# Editing a minibinder against a Fabales ankyrin repeat protein

The target is an ankyrin repeat-containing protein from Fabales.

Target sequence: MSESLTAASQAGDISQLYTSIQEDPYILERIDDIPFFETPLHIAASAGHTRFAVEIMRLKPSFGRKLNPNGFSPIHLALQNQHNRLVLRLVEIQKDLVRVQGREGLTPLHFVAQNGDTDLLDQFLSACRCDSSRGDLSTYCC

Starting binder: NEELEELEKRYEEMLEEFKEYEKEDPKYEQDLSLFKAFFEIARKAGDPDLMEEILEFFKNLLQ

Computed backbone of the complex, before any changes:
């Protein structure tokens, strides 16, 4: 991953994000092919850069389910660092992100439980409420 | 009070339902763990609306 894209992600700088893509149009596609990699979305989620993270999700939705070398998705990292607004914005975009299994099978829902935050839990349950006619686990968070 | 007692009874009924589902499919073990943890959060907060929301969420999961 380029130094420019890393810096943009650490700063939450959307203009620098697009400058980096303009210089290397396939950079995000190549990152997408790397397993267990710290993507721009991981960096932004750890730092709490909500608008940057939403922009990355628009460009590469697949990054939301990728695991970094430590076995964490971007939402795991955002929860770990208590960036609740970022978490909820990403869940609104793609609700199944709360079910990504990371290190030792832990999902973002397990991290919500560890935080003990009732407002976050209520917002998660509201965001995951959907009219599912099926009872399998893959649909309970929409 | 009566509302909290009713919610605790529904919690216990849900625990028994989860035990039956676990016997048939162990994938429900993780869901039971989450159910207990979420309900405890709401119980400690003294939030009956959240307790009911959790009960309904996991009840729909078991259907």
């Amino acid at each position: 991953m380029s130094e420019s894209l890393t810096a943009a992600s650490q700063a939450g700088d959307i203009s620098q994000l697009y400058t980096s893509i303009q210089e290397d149009p396939y950079i995000l596609e190549r990152i997408d092919d790397i397993p267990f990699f710290e993507t721009p979305l991981h960096i932004a989620a750890s730092a709490g850069h909500t608008r940057f993270a939403v922009e990355i999700m628009r460009l590469k939705p697949s990054f939301g389910r990728k695991l970094n070398p430590n076995g964490f998705s971007p939402i795991h990292l955002a929860l770990q660092n208590q960036h609740n607004r970022l978490v909820l914005r990403l869940v609104e975009i793609q609700k199944d992100l709360v079910r990504v299994q990371g290190r030792e099978g832990l999902t973002p829902l397990h991290f919500v439980a560890q935080n003990g935050d009732t407002d976050l839990l209520d917002q998660f349950l509201s965001a995951c409420r959907c009219d599912s006619s099926r009872g399998d686990l893959s649909t309970y968070c929409c | 009070n009566e509302e909290l007692e009713e919610l605790e009874k529904r919690y216990e009924e849900m625990l028994e339902e989860f035990k039956e589902y676990e016997k048939e499919d162990p994938k429900y073990e993780q869901d039971l763990s989450l159910f207990k943890a979420f309900f405890e959060i709401a119980r400690k907060a003294g939030d009956p609306d959240l307790m009911e929301e959790i009960l309904e969420f996991f009840k729909n999961l078991l259907q």

All structures and effects described here are computational predictions, and none has been confirmed by experiment.

1. The first variant combines F38Y and F57D. In the binder's second helix, Phe38 rests against Leu109, Ala113 and Leu121 of the target, while Phe57, in the third helix, lies on the target's Leu125 and Cys128. Predicted binding is sharply reduced, and the starting sequence remains the working design. The complex is too uncertain for new contacts to be read. Both edits bring polar groups to greasy surfaces, where shedding water is probably costly, but either could be responsible.

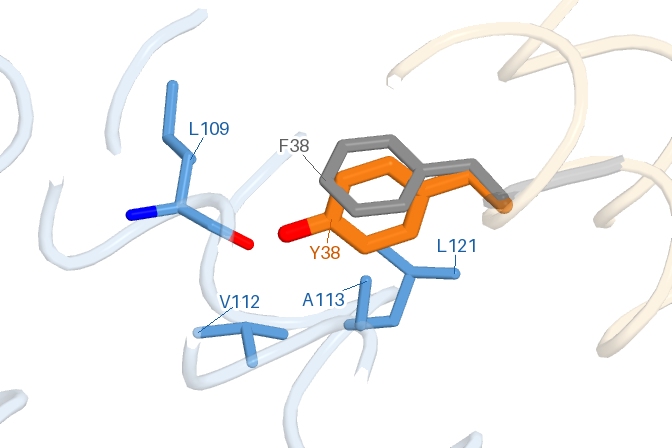
F38Y, laid onto the earlier design's pose near target Leu109, Ala113 and Leu121, with the old side chain in gray, the new one in orange and target residues in blue. Only one of the repeated predictions is pictured each time, with dashes for its possible hydrogen bonds; the discussion ignores those that don't recur across predictions.

2. Next come F38V, I41L and D49R. Phe38 covers the target's Leu109, Ala113 and Leu121, and Ile41, a turn further along, touches target Ala113, Gly116, Thr118 and Leu121. Asp49, in the third helix, has no lasting partner. Predicted binding is greatly improved, and this becomes the working design. Val38 keeps Leu121, Leu41 sits on Gly116 and Thr118, and Arg49 finds no regular contact here. The binder's Leu61 also reaches target Arg99. A smaller residue at 38 may let the helices settle more comfortably, and arginine may suit the acidic target surface nearby, though the edits cannot be credited separately.

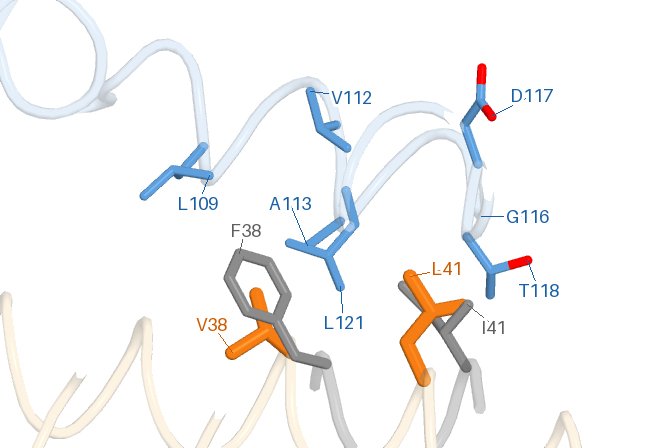
I41L and F38V, with target residues including Leu109, Ala113, Gly116, Thr118 and Leu121.

3. I54M and N60V both change the third helix. Ile54 only grazes the target's Leu121 and Leu125, and Asn60 makes no consistent contact. The pair leaves predicted binding much reduced, with no reliable placement of the binder. Such light contacts do little to explain the loss. Methionine might disturb the binder's own packing, or valine, a poor helix former, might loosen the end of the helix.

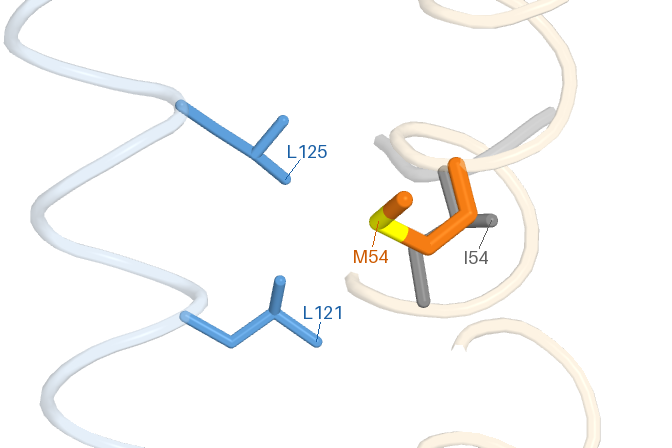
I54M beside target Leu121 and Leu125.

4. L34Y is a single edit in the second helix, where Leu34 nestles against Leu109 and His110 of the target. The result is a large reduction in predicted binding. No trustworthy arrangement of the complex emerges, but this time the cause can be assigned to one position. Tyrosine's rigid ring and hydroxyl probably need more room than a site that holds leucine can offer.

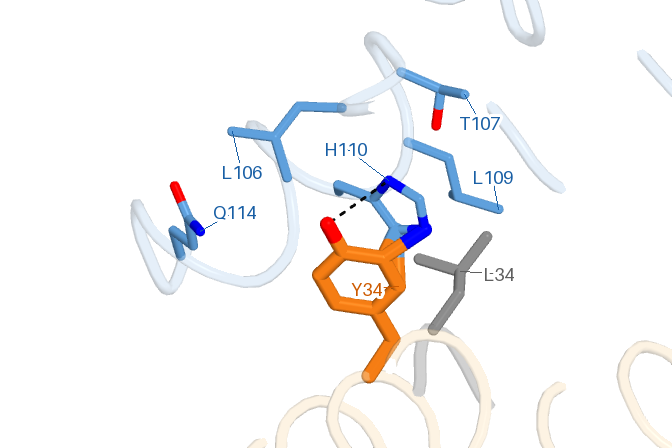
L34Y among target residues including Thr107, Leu109 and His110.

5. This variant carries D31F, E56K and F57I. Asp31, in the second helix, forms a salt bridge with target Arg99. Glu56 has no regular partner, and Phe57 leans on the target's Leu125 and Cys128. Predicted binding is heavily reduced, and the binder's position becomes uncertain. Phenylalanine at 31 cannot pair with a positive charge as aspartate does, which is one plausible cause. The charge reversal at 56 and the shorter reach of isoleucine at 57 could also contribute.

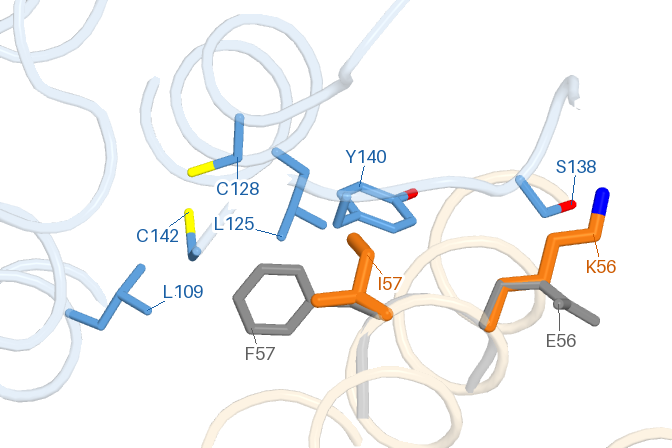
F57I and E56K, laid onto the earlier design's pose, with target residues including Leu125, Cys128, Tyr140 and Cys142.

6. L34I swaps the leucine that touches target Leu109 and His110 for its isomer. Predicted binding is improved, and Ile34 joins the working design. It keeps both contacts and adds the target's Arg99 and Thr107. Isoleucine branches closer to the backbone, so the same nonpolar volume probably fits this surface better. Together with L34Y, this suggests a site that favors a compact aliphatic side chain and is sensitive to its shape.

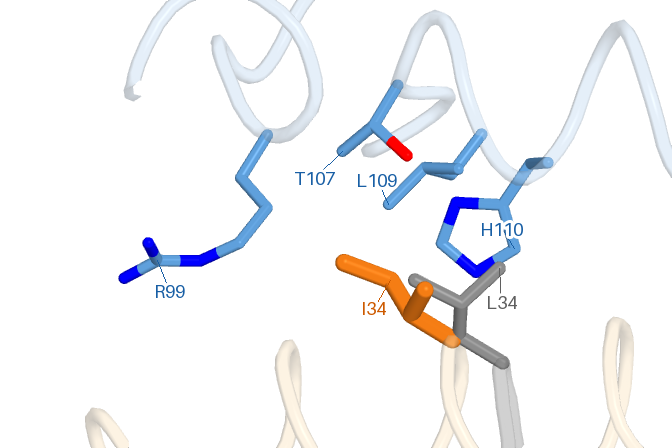
L34I with target Arg99, Thr107, Leu109 and His110.

7. L41M, A45E and L50A all fall around the target's Thr118. Leu41 touches that residue and target Gly116, Ala45 just brushes it, and Leu50 reaches from the third helix to target Thr118, Leu121 and Asp122. Here predicted binding is reduced by a wide margin, and the modelled complex is unreliable. Alanine at 50 likely leaves a gap, while glutamate at 45 brings negative charge toward an already acidic region. Methionine's own effect is hidden among these changes.

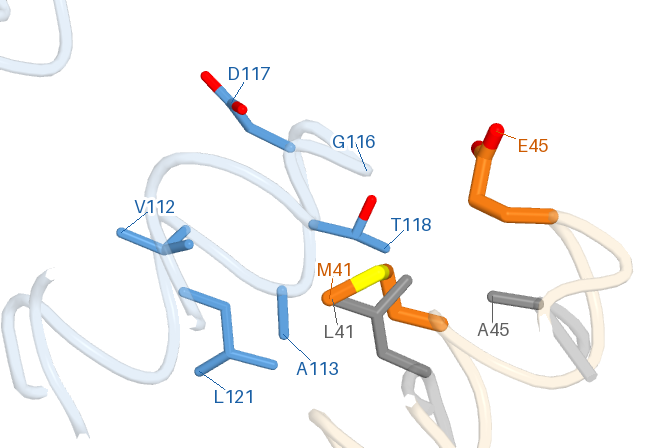
L41M and A45E near target residues including Gly116, Asp117, Thr118 and Leu121.

8. V38E, L41H and E53D are tried together. Val38 contacts the target's Leu121, and Leu41 its Gly116 and Thr118. Glu53, in the third helix, forms a salt bridge with target Arg129 but also lies close to the like charge of target Asp122. A steep reduction in predicted binding follows, with no dependable structure to inspect. Placing a carboxylate against a leucine is a likely penalty, although the polar histidine and the shortened acid at 53 may share the blame.

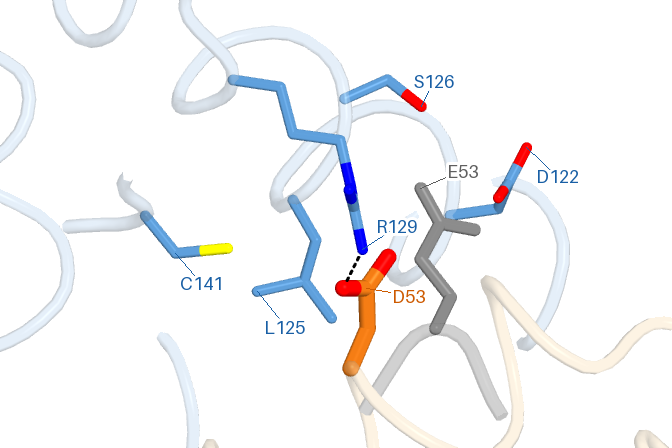
E53D with target residues including Asp122, Leu125, Ser126 and Arg129.

9. The next variant pairs I34Y with E53D. Ile34 touches Arg99, Thr107, Leu109 and His110 on the target, and Glu53 sits between the attraction of target Arg129 and the repulsion of target Asp122. Predicted binding is strongly reduced, and the binder again lacks a well-defined position. Tyrosine at 34 did comparable damage alone in variant 4, so it is the likelier cause. That leaves the effect of aspartate at 53 unresolved.

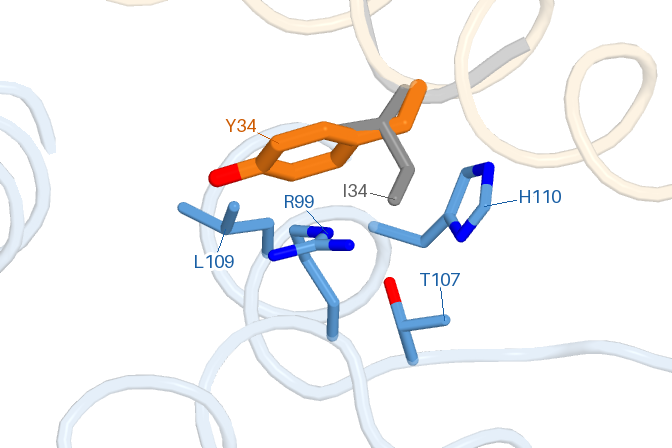
I34Y, laid onto the earlier design's pose, with target Arg99, Thr107, Leu109 and His110.

10. Q30L and F57R change separate helices. Gln30, in the second, lies against the target's Gln101 and Thr107, while Phe57 now touches target Leu125, Cys128, Tyr140 and Cys142. With these edits predicted binding is improved, and both enter the working design. Leu30 keeps the same neighbors. Arg57 lies along Leu125 and Tyr140 and hydrogen bonds to the backbone of each. Elsewhere, binder Leu41 gains target Leu121, while binder Ile34, Glu53 and Asn60 lose target Thr107, Arg129 and Tyr140, respectively.

Arginine offers a long stem for packing and a tip that donates hydrogen bonds, a combination that aspartate and isoleucine lack. That may explain the gain, but Leu30 could matter too.

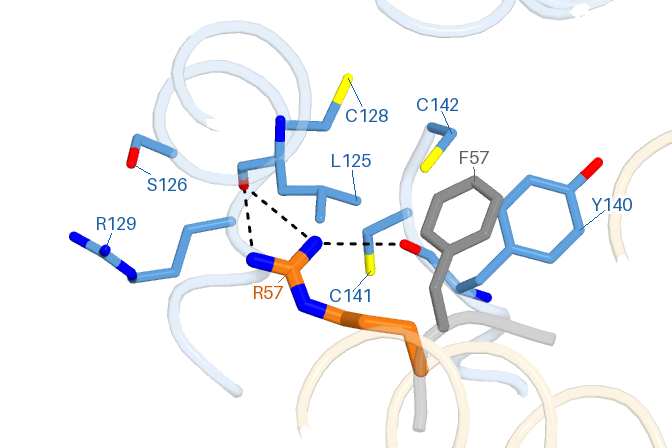
F57R among target residues including Leu125, Cys128, Tyr140 and Cys142.

11. L30Q restores the original glutamine, and F58Y adds a hydroxyl in the third helix. Beforehand, Leu30 touches the target's Gln101 and Thr107, and Phe58 rests on target Tyr140. Predicted binding ends up greatly reduced. Gln30 keeps those neighbors and even adds a hydrogen bond to the backbone of target Arg99, whereas Tyr58 only skims target Cys142. The loss may come from displacing the ring at 58 or from giving up leucine at 30. Either way, an extra hydrogen bond does not guarantee a better prediction.

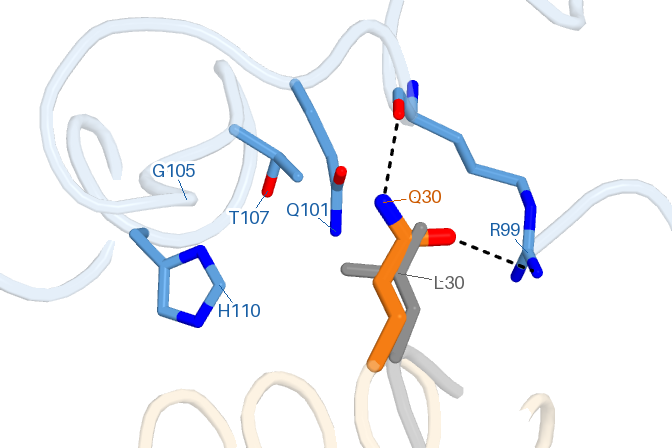
L30Q with target residues including Arg99, Gln101 and Thr107.

12. K59E reverses a charge in the third helix, at a lysine with no sustained contact with the target. Predicted binding is essentially unchanged, and the edit is not kept. Glu59 also stays clear of the target, although binder Phe58 picks up target Cys142. Position 59 probably faces solvent, where either charge is comfortable.

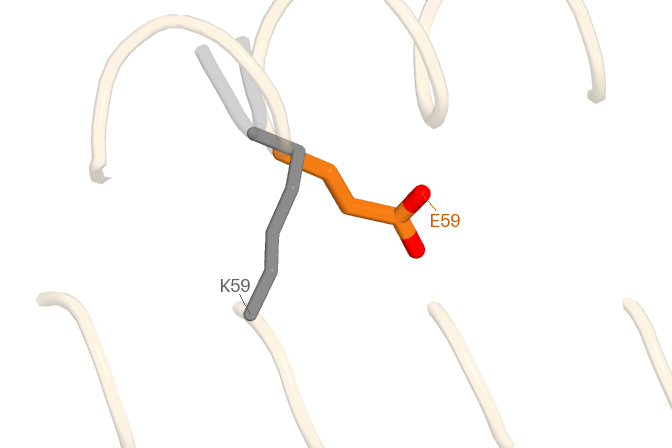
K59E, with no target residue close enough to be drawn.

13. D31E and E53M alter two acidic residues. Asp31 has its salt bridge to target Arg99 and also touches and hydrogen bonds to target Tyr140. Glu53, now without its salt bridge, lies against target Leu125. This combination gives improved predicted binding and becomes the working design. Glu31 loses Tyr140 but keeps the salt bridge and also lies alongside Arg99. Met53 covers the target's Leu125 and Ser126, while binder Leu41 loses target Leu121. The longer acid may meet the arginine more easily, and methionine probably suits a leucine neighbor better than an unpaired charge does. Their separate contributions are unknown.

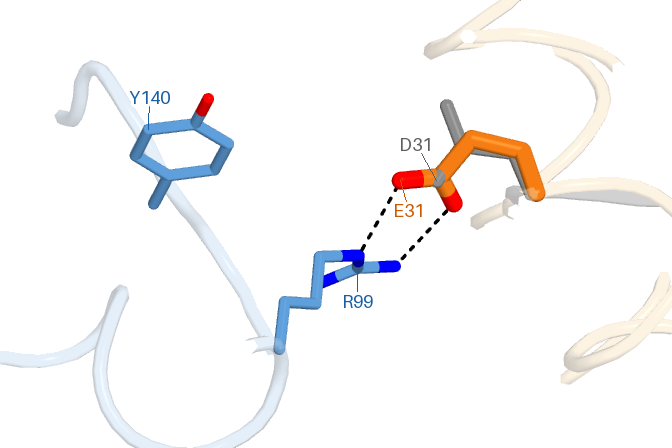
D31E with target Arg99 and Tyr140.

14. R43Q changes the second helix, and L61V changes the end of the third. Neither Arg43 nor Leu61 is in regular contact with the target in the working design. The variant leaves predicted binding about the same and is set aside. Gln43 and Val61 make no lasting contacts either, so both positions seem peripheral to the interface.

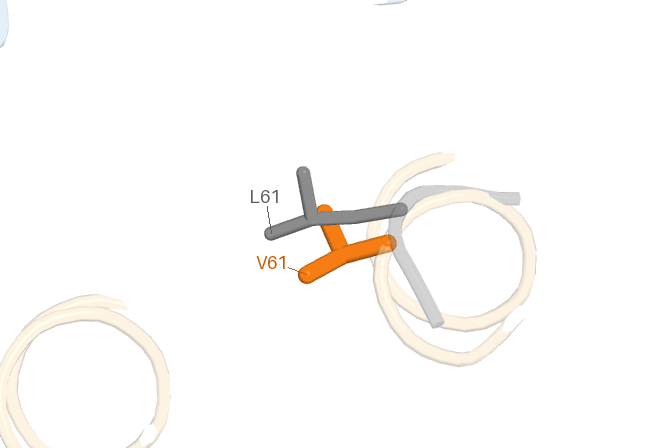
L61V, with no target residue near enough to be shown.

15. L61V is now tried alone, again replacing a leucine that has no settled partner on the target. Once more predicted binding is effectively unchanged, and the working design keeps Leu61. Val61 makes only glancing contact with target Arg99. This also suggests that the previous result did not conceal two large opposing effects.

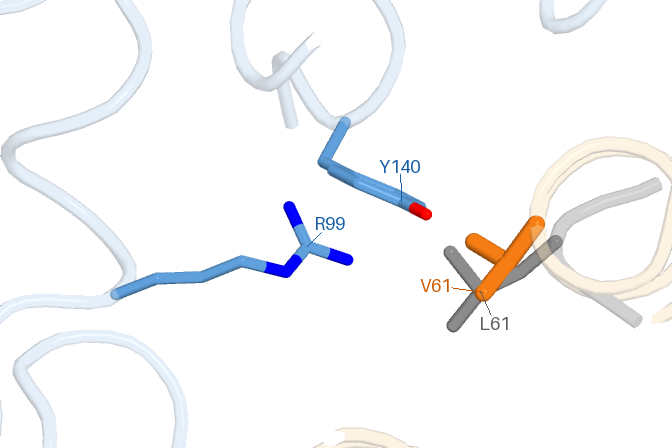
L61V with target Arg99 and Tyr140.

16. L41Q puts an amide in place of the leucine that now spans the target's Ala113, Gly116 and Thr118. Predicted binding is reduced, so Leu41 stays. Gln41 retains Ala113 and Gly116 but loses Thr118. The third helix's contacts shift too: binder Met53 and Ile54 gain target Asp122 and Leu125, respectively, while binder Leu50 and Arg57 lose target Leu121 and Leu125. This shallow patch probably prefers a branched nonpolar side chain, in keeping with the poor predictions for the variants containing methionine or histidine here.

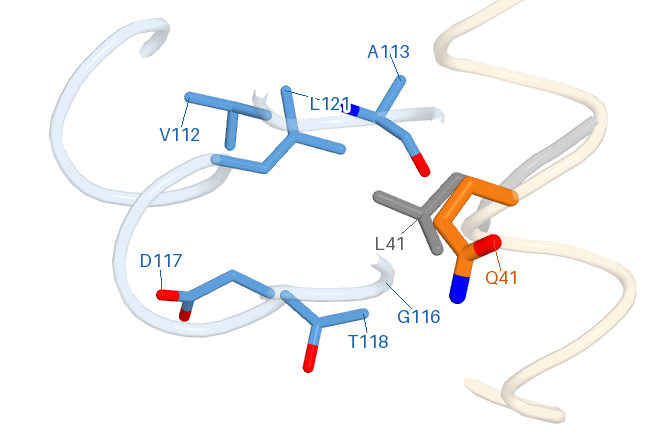
L41Q with target residues including Ala113, Gly116, Thr118 and Leu121.

17. D25E lengthens a loop residue that does not engage the target, and F58M replaces a ring that now only lightly touches target Arg99. The reduction in predicted binding is large. Neither new residue holds a contact. Binder Leu30 loses target Thr107, and target Leu121 trades binder Leu50 for Leu41. Direct contacts at the edited sites hardly explain this. Since both variants that replace Phe58 fare badly, its ring may help hold the binder's helices in place, but each also carries another edit.

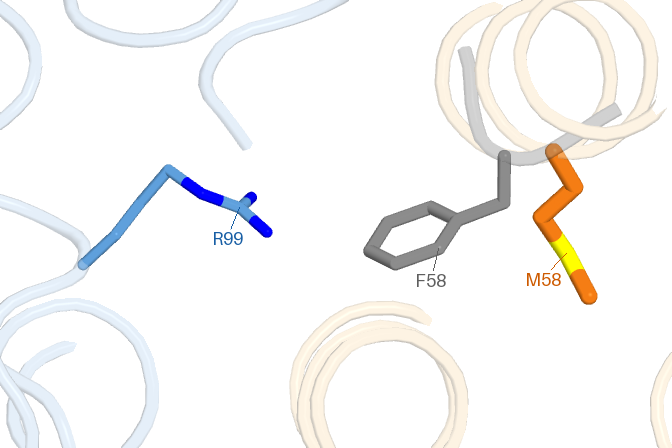
F58M beside target Arg99.

18. K19E reverses a charge in the first helix, and E29A removes one from the second. Neither original residue has a persistent target contact. Predicted binding is more or less unchanged, and the edits are not adopted. Glu19 and Ala29 likewise stay off the target, as would be expected for tolerant surface positions.

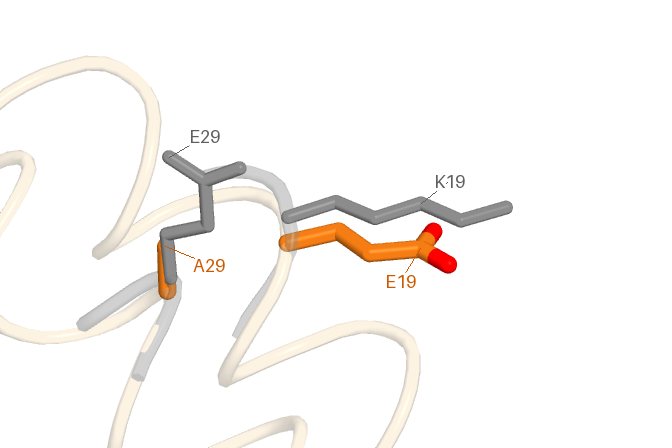
K19E and E29A, with no target residue within drawing range.

The best design overall is variant 13, whose predicted binding is greatly improved over the start and whose interface is modelled with confidence. It carries Q30L, D31E, L34I, F38V, I41L, D49R, E53M and F57R.

Final binder: NEELEELEKRYEEMLEEFKEYEKEDPKYELELSIFKAVFELARKAGDPRLMEMILERFKNLLQ

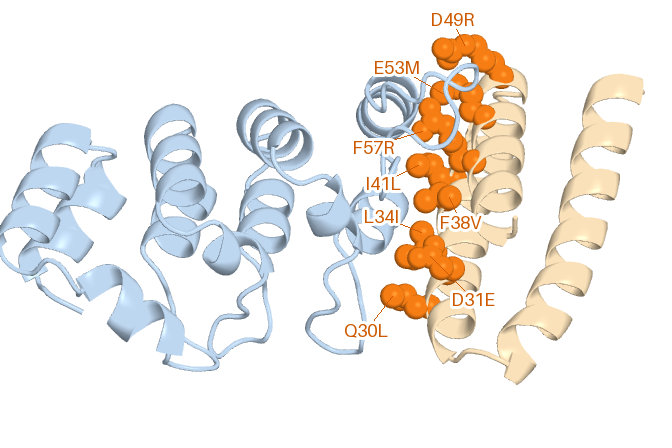
The whole final complex, with the target in pale blue, the binder in pale orange and side chains that differ from the start as orange spheres.

For this target, the predictions favor a mostly aliphatic face built from the binder's second and third helices. Position 34 has the clearest preference, with isoleucine against target Arg99, Leu109 and His110. Position 41 favors leucine over glutamine on target Ala113, Gly116 and Thr118. The other nonpolar choices were tested only in combinations: Leu30 on target Gln101 and Thr107, a small Val38 on target Leu121, Leu50 across target Thr118, Leu121 and Asp122, and a flexible Met53 on target Leu125 and Ser126.

Around that face, the predictions favor polar groups with definite partners. In the final model, binder Glu31 forms a salt bridge with target Arg99, binder Arg49 forms one with target Asp122, and binder Ser33 hydrogen bonds to target His110. Binder Arg57 both lies against target Leu125 and hydrogen bonds to its backbone.

The predictions argue against tyrosine at 34 and glutamine at 41. Less directly, they discourage polar groups at 38, trimming Leu50, removing the acid at 31, placing a short side chain at 57, and replacing Ile54 or Phe58 just because their target contacts look slight. Binder positions 19, 29, 43, 59 and 61 tolerate the edits tried, with little effect on predicted binding.